# Nanobody substitutions against an NlpC/P60 domain-containing protein

The target is an NlpC/P60 domain-containing protein.

Target sequence: MNINDYTGLPYDFRRRNCWHHVRNVRADAGLPTPMFDVTSPTAIDSAFDDGHANPKGLTRAFHPQNFDAVLLGVKHRGRIVWHAGVYYEGMVSHCELASRQVRLDSLEDLKDTYSEIEFWR

Starting nanobody binder, numbered sequentially along the chain: QVQLQESGGGLVQAGGSLRLSCAASGSSSSLDVMGWYRQAPGKQRELVAHSIIGLPPIYADSVKGRFTISRDNAKNTVYLQMNSLKPEDTAVYYCNAILVLPGNPYDEYWGQGTQVTVSS

Predicted structure:
């Protein structure tokens, strides 16, 4: 598995949004990941809040391991807006609407942007 | 403050065509996503089409091949060409726009809706 093989793949909110990317990378690593439907960028945020309240899909972890799902939260208009990626050796592979593509960014750099970080496996 | 104004709705016979327009005002930058949702009475609002700058358009399966979304970025305006209309296309059509901000939060905007009625 080469995590760099995903970098640059185009964003598609129905087929390669941030959560689809997490599922694709984790599936390639043999790891099960919950599925949810997405009808808009805001539906990703709400759907994960539902999964967060229902622990059957994943278990919260407090130290990262390779291929953990990483939730990245930013405060906006009085709430936390969540984005998602996959942890690998200090980096996070994530498909984001802002750049229209999968990026590979260091977790430490992402802490400058995101105030909330959670690991799930 | 982004405001969205729809136009072009109305009554049309089955097999006919309509073109919806949605103009955005109050933003000096292009909106990252512009698109259309629809809601029939008693049903949930559903995606019809999205135009995302830099990516191919996205359509609901029920409208593929009949509807075409297009965008004029200089006018901050999105269009929906609706051909081969069916009675099941009857709904209020809402314009939707998303502006992505630094750090990936977003602002989402909705229009007031325009009625489309397809008679048999």

All structures and binding effects described here come from computational prediction, not from measurement.

1. The double substitution I53L and N104D is predicted to be deleterious. In the starting binder, the backbone of I53 in CDR2 hydrogen-bonds to target R100, and N104 in CDR3 hydrogen-bonds to target E96 and Y114. The mutant cannot be placed reliably on the target, and the two effects cannot be separated. The starting design remains the parent sequence, the best design so far and the basis for the next mutant.

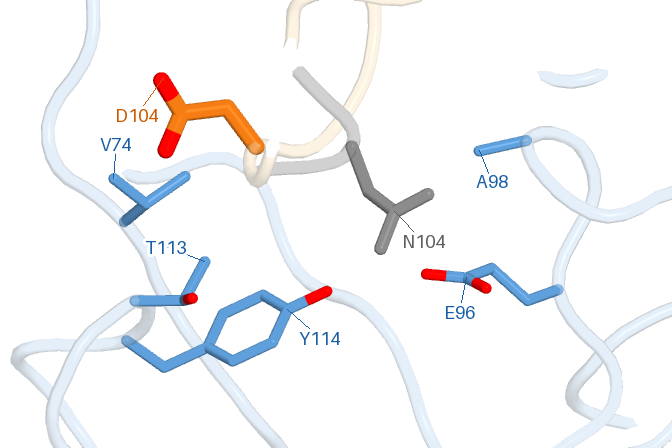
N104D near target V74, E96, A98, T113 and Y114, with the old side chain in gray, the new one in orange and target residues in blue. Throughout, dashed lines are the polar contacts of just the one model drawn; the text goes by what most predictions agree on, which may be fewer bonds.

2. With D32E in CDR1, the modelled interface deteriorates. Binder D32 lies against target R100 and forms a salt bridge with it, whereas the mutant has no dependable binding pose. Glutamate keeps the charge but is one methylene longer, so the reach of the acid may matter as well as its charge. D32 stays.

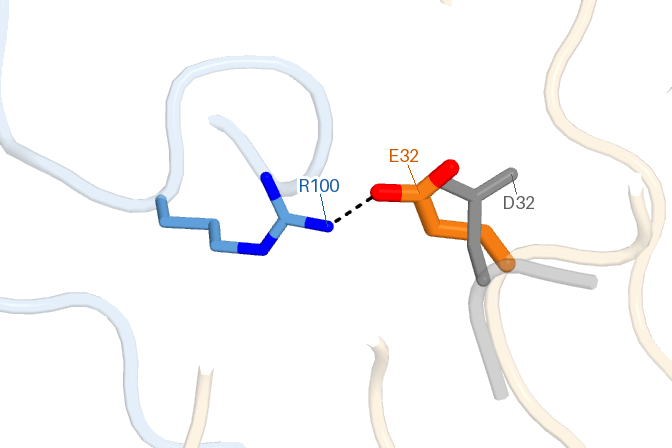
D32E beside target R100.

3. L55F in CDR2 is predicted to be deleterious. Binder L55 rests against target Y11 and R100, and with phenylalanine the model finds no convincing arrangement. A rigid ring may fit this spot less well than leucine, although both are hydrophobic. The parent sequence is unchanged.

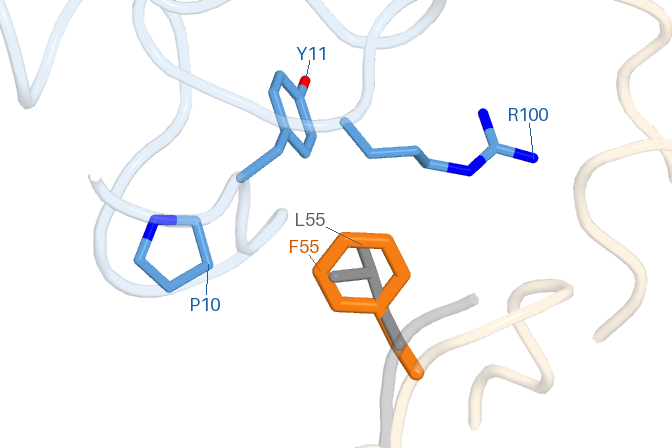
L55F with target P10, Y11 and R100.

4. With L101Y and N104D together in CDR3, the modelled interface improves. Binder L101 only grazes target H76, whereas tyrosine lies against it. D104 trades the asparagine's hydrogen bonds for bonds to the backbone of target L97 and A98, and it contacts target E96 and L97. A carboxylate suits backbone NH groups at the start of a helix, which may offset the like charge of E96 nearby. Binder D107 also gains packing against target R77. Neither substitution is isolated, but the result suggests that N104D is not enough to explain mutant 1. Both enter the parent sequence.

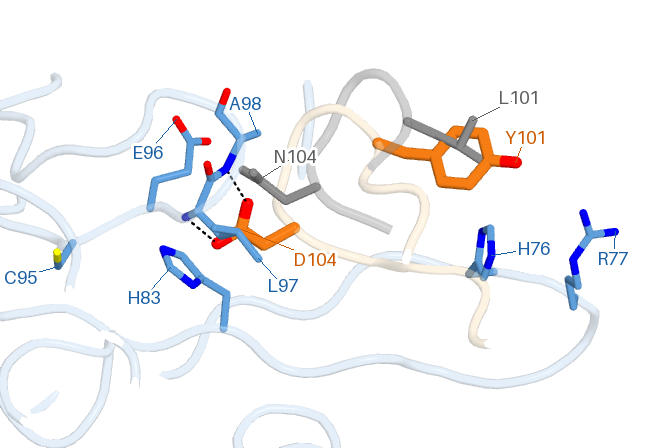
L101Y and N104D with target H76, R77, H83, C95, E96, L97 and A98.

5. G103W in CDR3 is predicted to be strongly deleterious. The backbone of binder G103 hydrogen-bonds to target Y114, and the tryptophan mutant yields no trustworthy pose. Glycine probably allows a close approach or a loop shape that a bulky side chain prevents, and it is retained.

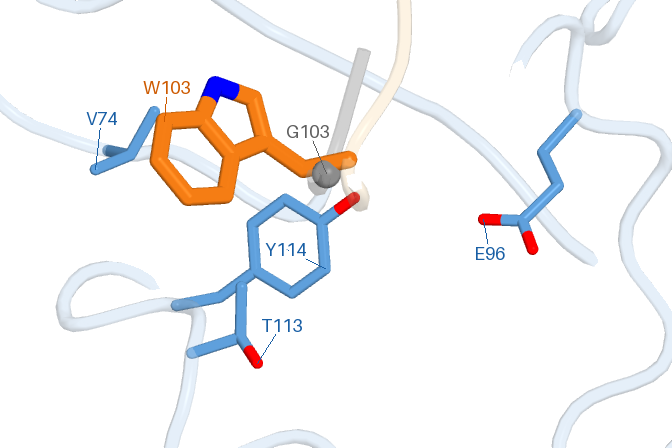
G103W among target V74, E96, T113 and Y114.

6. Y101R makes the modelled interface deteriorate sharply. The parent's Y101 lies against target H76, but the arginine mutant cannot be positioned with confidence. A flexible, charged chain may be a poor replacement for a ring against histidine, particularly with target R77 next door. Y101 stays.

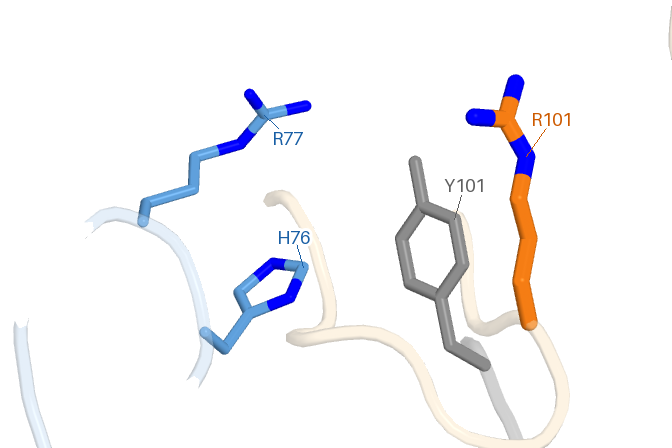
Y101R near target H76 and R77, with the mutant laid onto the earlier design's pose.

7. For D107S in CDR3, the predicted effect is strongly deleterious. Binder D107 hydrogen-bonds to target H76 and both contacts and forms a salt bridge with target R77. No reliable complex emerges with serine, which can hydrogen-bond but has no charge to pair with arginine. The parent sequence keeps D107.

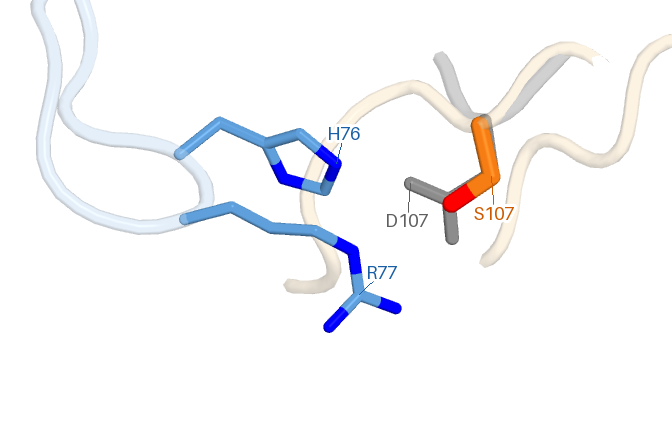
D107S near target H76 and R77, with the mutant laid onto the earlier design's pose.

8. I58D in CDR2 is predicted to be beneficial. Binder I58 sits against F13 and R14 in a target loop. Aspartate gives up the F13 contact and forms a salt bridge with R14, suggesting that pairing with this charge is worth more than the hydrophobic contact. D58 joins the parent sequence.

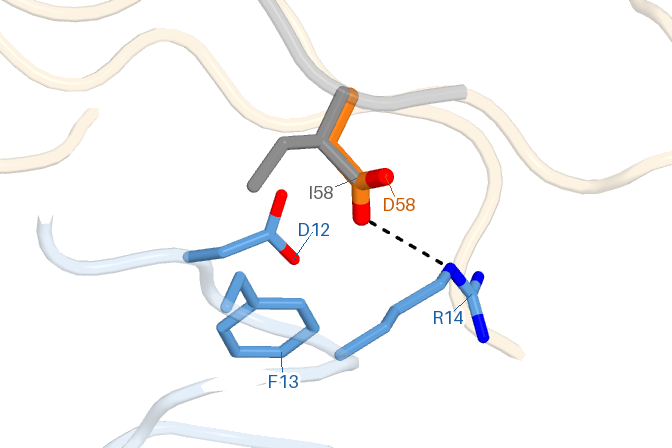
I58D beside target D12, F13 and R14.

9. Combining Y101M and D104E is predicted to be strongly deleterious. Binder M101 loses the tyrosine's contact with target H76 and only brushes target A98. E104 has no persistent partner, so the backbone bonds to target L97 and A98 disappear. Binder G103 also loses its bond to target Y114, and binder Y106 its bonds to target T42 and D45, although binder V33 and Y106 now touch target L97. The losses spread along CDR3 and cannot be assigned to one substitution. Neither is kept.

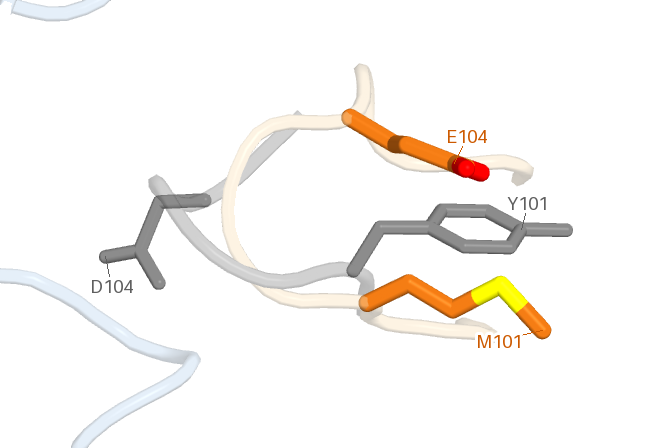
Y101M and D104E, with the old binder laid onto the new pose and no target residue close enough to be drawn.

10. With D104G, the modelled interface deteriorates. Glycine loses the aspartate's bonds to the backbone of target L97 and A98 and makes only glancing contact with target V81 and Y114. Binder P105 leaves target V81, while binder V33 gains contact with target L97. The aspartate's interactions thus appear to outweigh any repulsion from target E96, and D104 stays.

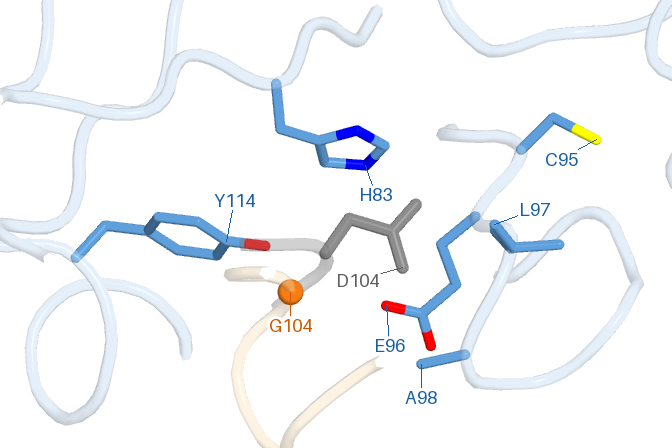
D104G with target H83, C95, E96, L97, A98 and Y114.

11. D107T is predicted to be strongly deleterious. The parent's D107 engages target H76 and R77, whereas this mutant has no well-defined pose. Threonine, like serine, offers a short, neutral hydroxyl side chain, so both results point to a need for the carboxylate. D107 is retained.

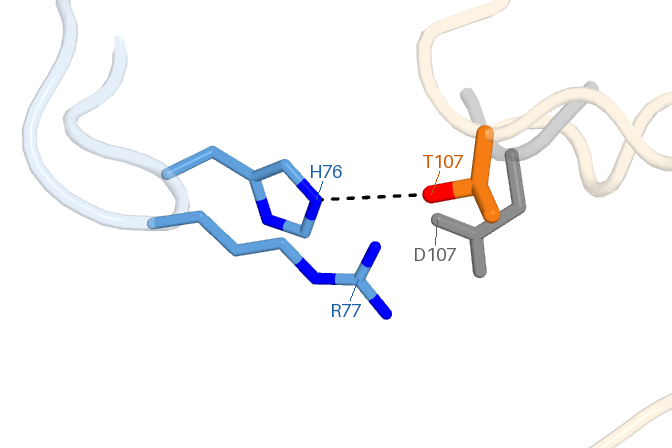
D107T beside target H76 and R77.

12. When Y106F and E108T are made together in CDR3, the modelled interface deteriorates. Binder Y106 hydrogen-bonds to target D45, R79 and the T42 backbone, and its own backbone bonds to target H76. Phenylalanine, lacking the hydroxyl, instead lies against target V74, H76 and V81, with a backbone bond to R79. Binder E108 hydrogen-bonds to target T42, which T108 scarcely reaches. The binder shifts, gaining contacts with target S40, P41 and T113 but losing those of binder Y101 with target H76 and binder G103 with target Y114. Either substitution could be responsible, and neither is adopted.

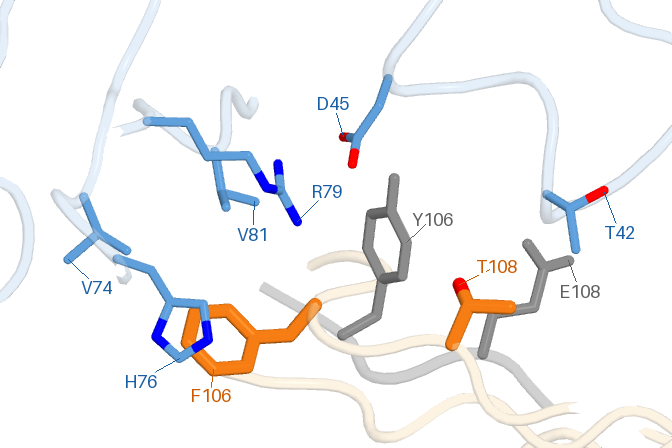
Y106F and E108T with target T42, D45, V74, H76, R79 and V81.

13. The pair D32W and G103L is predicted to be strongly deleterious. It replaces the binder acid that pairs with target R100 and the glycine whose backbone now bonds to target E96 and Y114. No credible pose results. Both positions have already responded poorly to larger residues, so either could contribute. The parent sequence stands.

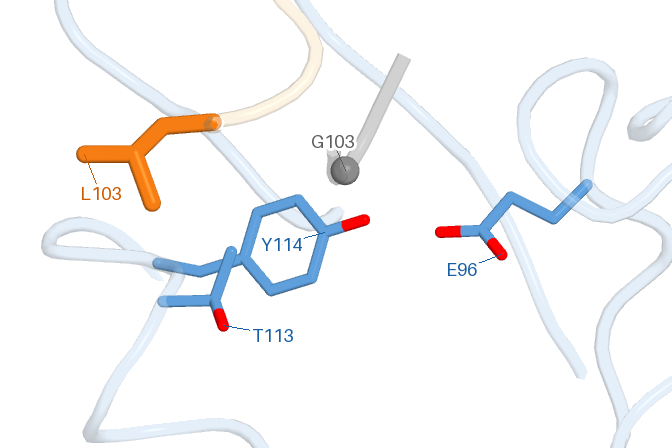
G103L near target E96, T113 and Y114, with the mutant laid onto the earlier design's pose.

14. With I98L in CDR3, the modelled interface improves. Both residues rest against P41 in a target helix. Binder framework residue Y37 gains contact with target S40, while binder Y106 and E108 lose their hydrogen bonds to target T42. Leucine's different branching may seat this region better, but the contacts do not clearly explain the gain. L98 enters the parent sequence.

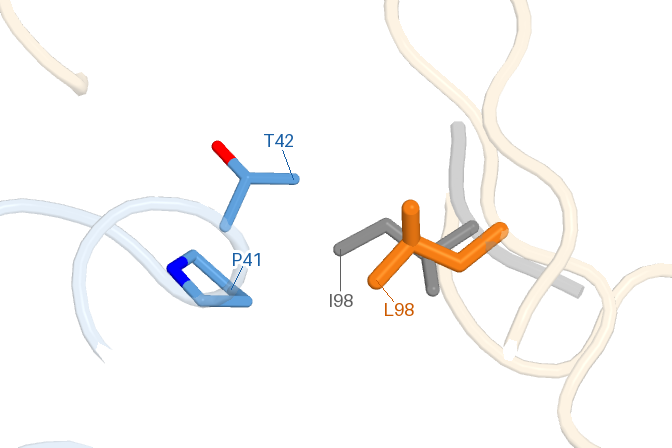
I98L beside target P41 and T42.

15. E108D is predicted to be strongly deleterious. Binder residue 108 has only marginal contact with target T42 before and after, so its own contacts do not explain the result. Elsewhere, binder D32, L47 and I52 lose packing against target R100, F13 and Y11, respectively, while new contacts form with target S40, T42 and T113. E108 stays.

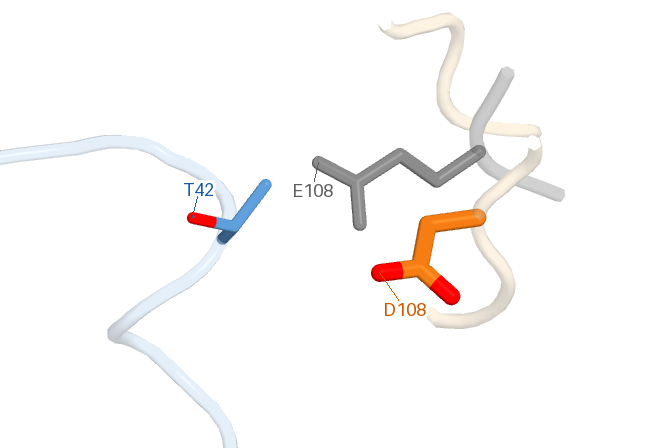
E108D near target T42.

16. L99H together with E108D, both in CDR3, is predicted to be neutral. Binder residue 99 has no consistent target contact as leucine or histidine. D108 now rests on target T42 and binder Y106 regains its bond to the T42 backbone, but binder L98 loses target P41. Comparison with mutant 15 suggests that H99 offsets E108D indirectly, perhaps through loop shape. The parent sequence is unchanged.

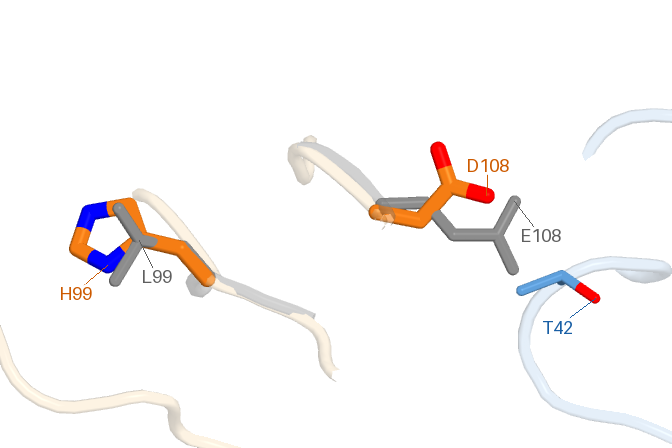
L99H and E108D with target T42.

17. With D32G and D104S, the modelled interface deteriorates markedly. Binder G32 loses the salt bridge and hardly touches target R100. S104 keeps hydrogen bonds to the backbone of target L97 and A98, but not the aspartate's packing against target E96 and L97. Binder V33 and I52 replace binder L47 against target F13, and binder G103 loses its bond to target E96. The missing salt bridge is a plausible cause, though it is not isolated. Neither substitution is kept.

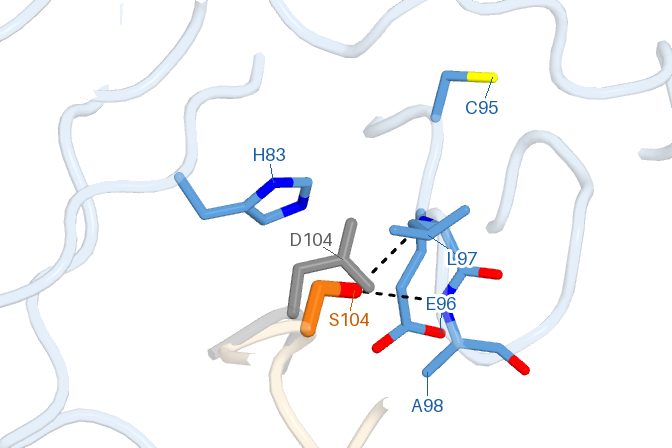
D104S with target H83, C95, E96, L97 and A98.

18. D32F combined with L55V is predicted to be deleterious. Binder F32 lies against target L97, A98 and R100 but cannot form a salt bridge. The shorter V55 keeps target R100 and loses target Y11, and binder P105 loses target V81. The new hydrophobic contacts apparently fail to make up for these losses, and both substitutions are dropped.

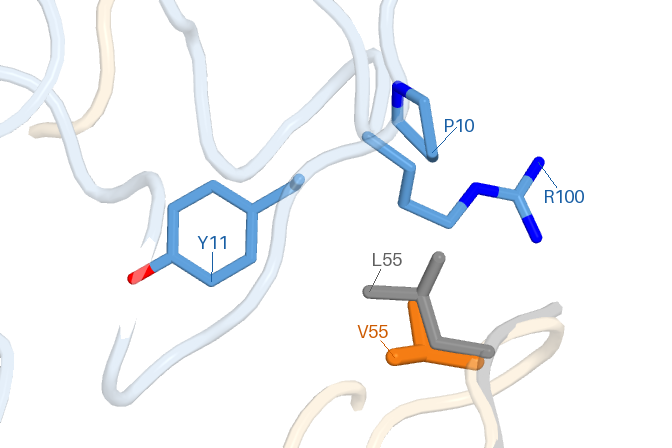
L55V with target P10, Y11 and R100.

The best design overall is mutant 14, which carries I58D, I98L, L101Y and N104D. It is predicted to be much better than the starting binder, with moderate confidence in the modelled interface.

Final sequence: QVQLQESGGGLVQAGGSLRLSCAASGSSSSLDVMGWYRQAPGKQRELVAHSIIGLPPDYADSVKGRFTISRDNAKNTVYLQMNSLKPEDTAVYYCNALLVYPGDPYDEYWGQGTQVTVSS

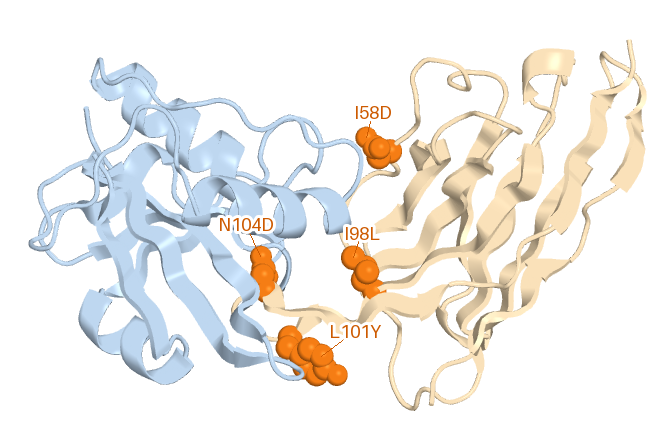
The whole final complex, with the target in pale blue, the binder in pale orange and the side chains that differ from the start as orange spheres.

Against this target, the predictions favor short acidic side chains facing its arginines: binder D32 for target R100, D58 for target R14 and D107 for target R77 and H76. They also favor binder D104 against the backbone of target L97 and A98, despite neighboring E96, and glycine at binder position 103, whose backbone bonds to target E96 and Y114.

Around these polar contacts, the predictions favor hydrophobic residues of suitable shape: binder L55 against target Y11 and R100, L98 against target P41, and Y101 against target H76, although the gain with Y101 is seen only alongside N104D. Binder Y106 supplies a hydrogen bond to target D45. The modelled interface also includes binder L47 and H50 on target F13, V100 on target L97 and A98, and P105 on target V74, H76 and V81, but these binder positions are never varied.

The predictions argue against bulk at binder position 103, neutral hydroxyl residues at 107, glycine at 104, arginine at 101 and phenylalanine at 55. Keeping the charge is no guarantee either, since D32E and E108D are each predicted to be deleterious on their own.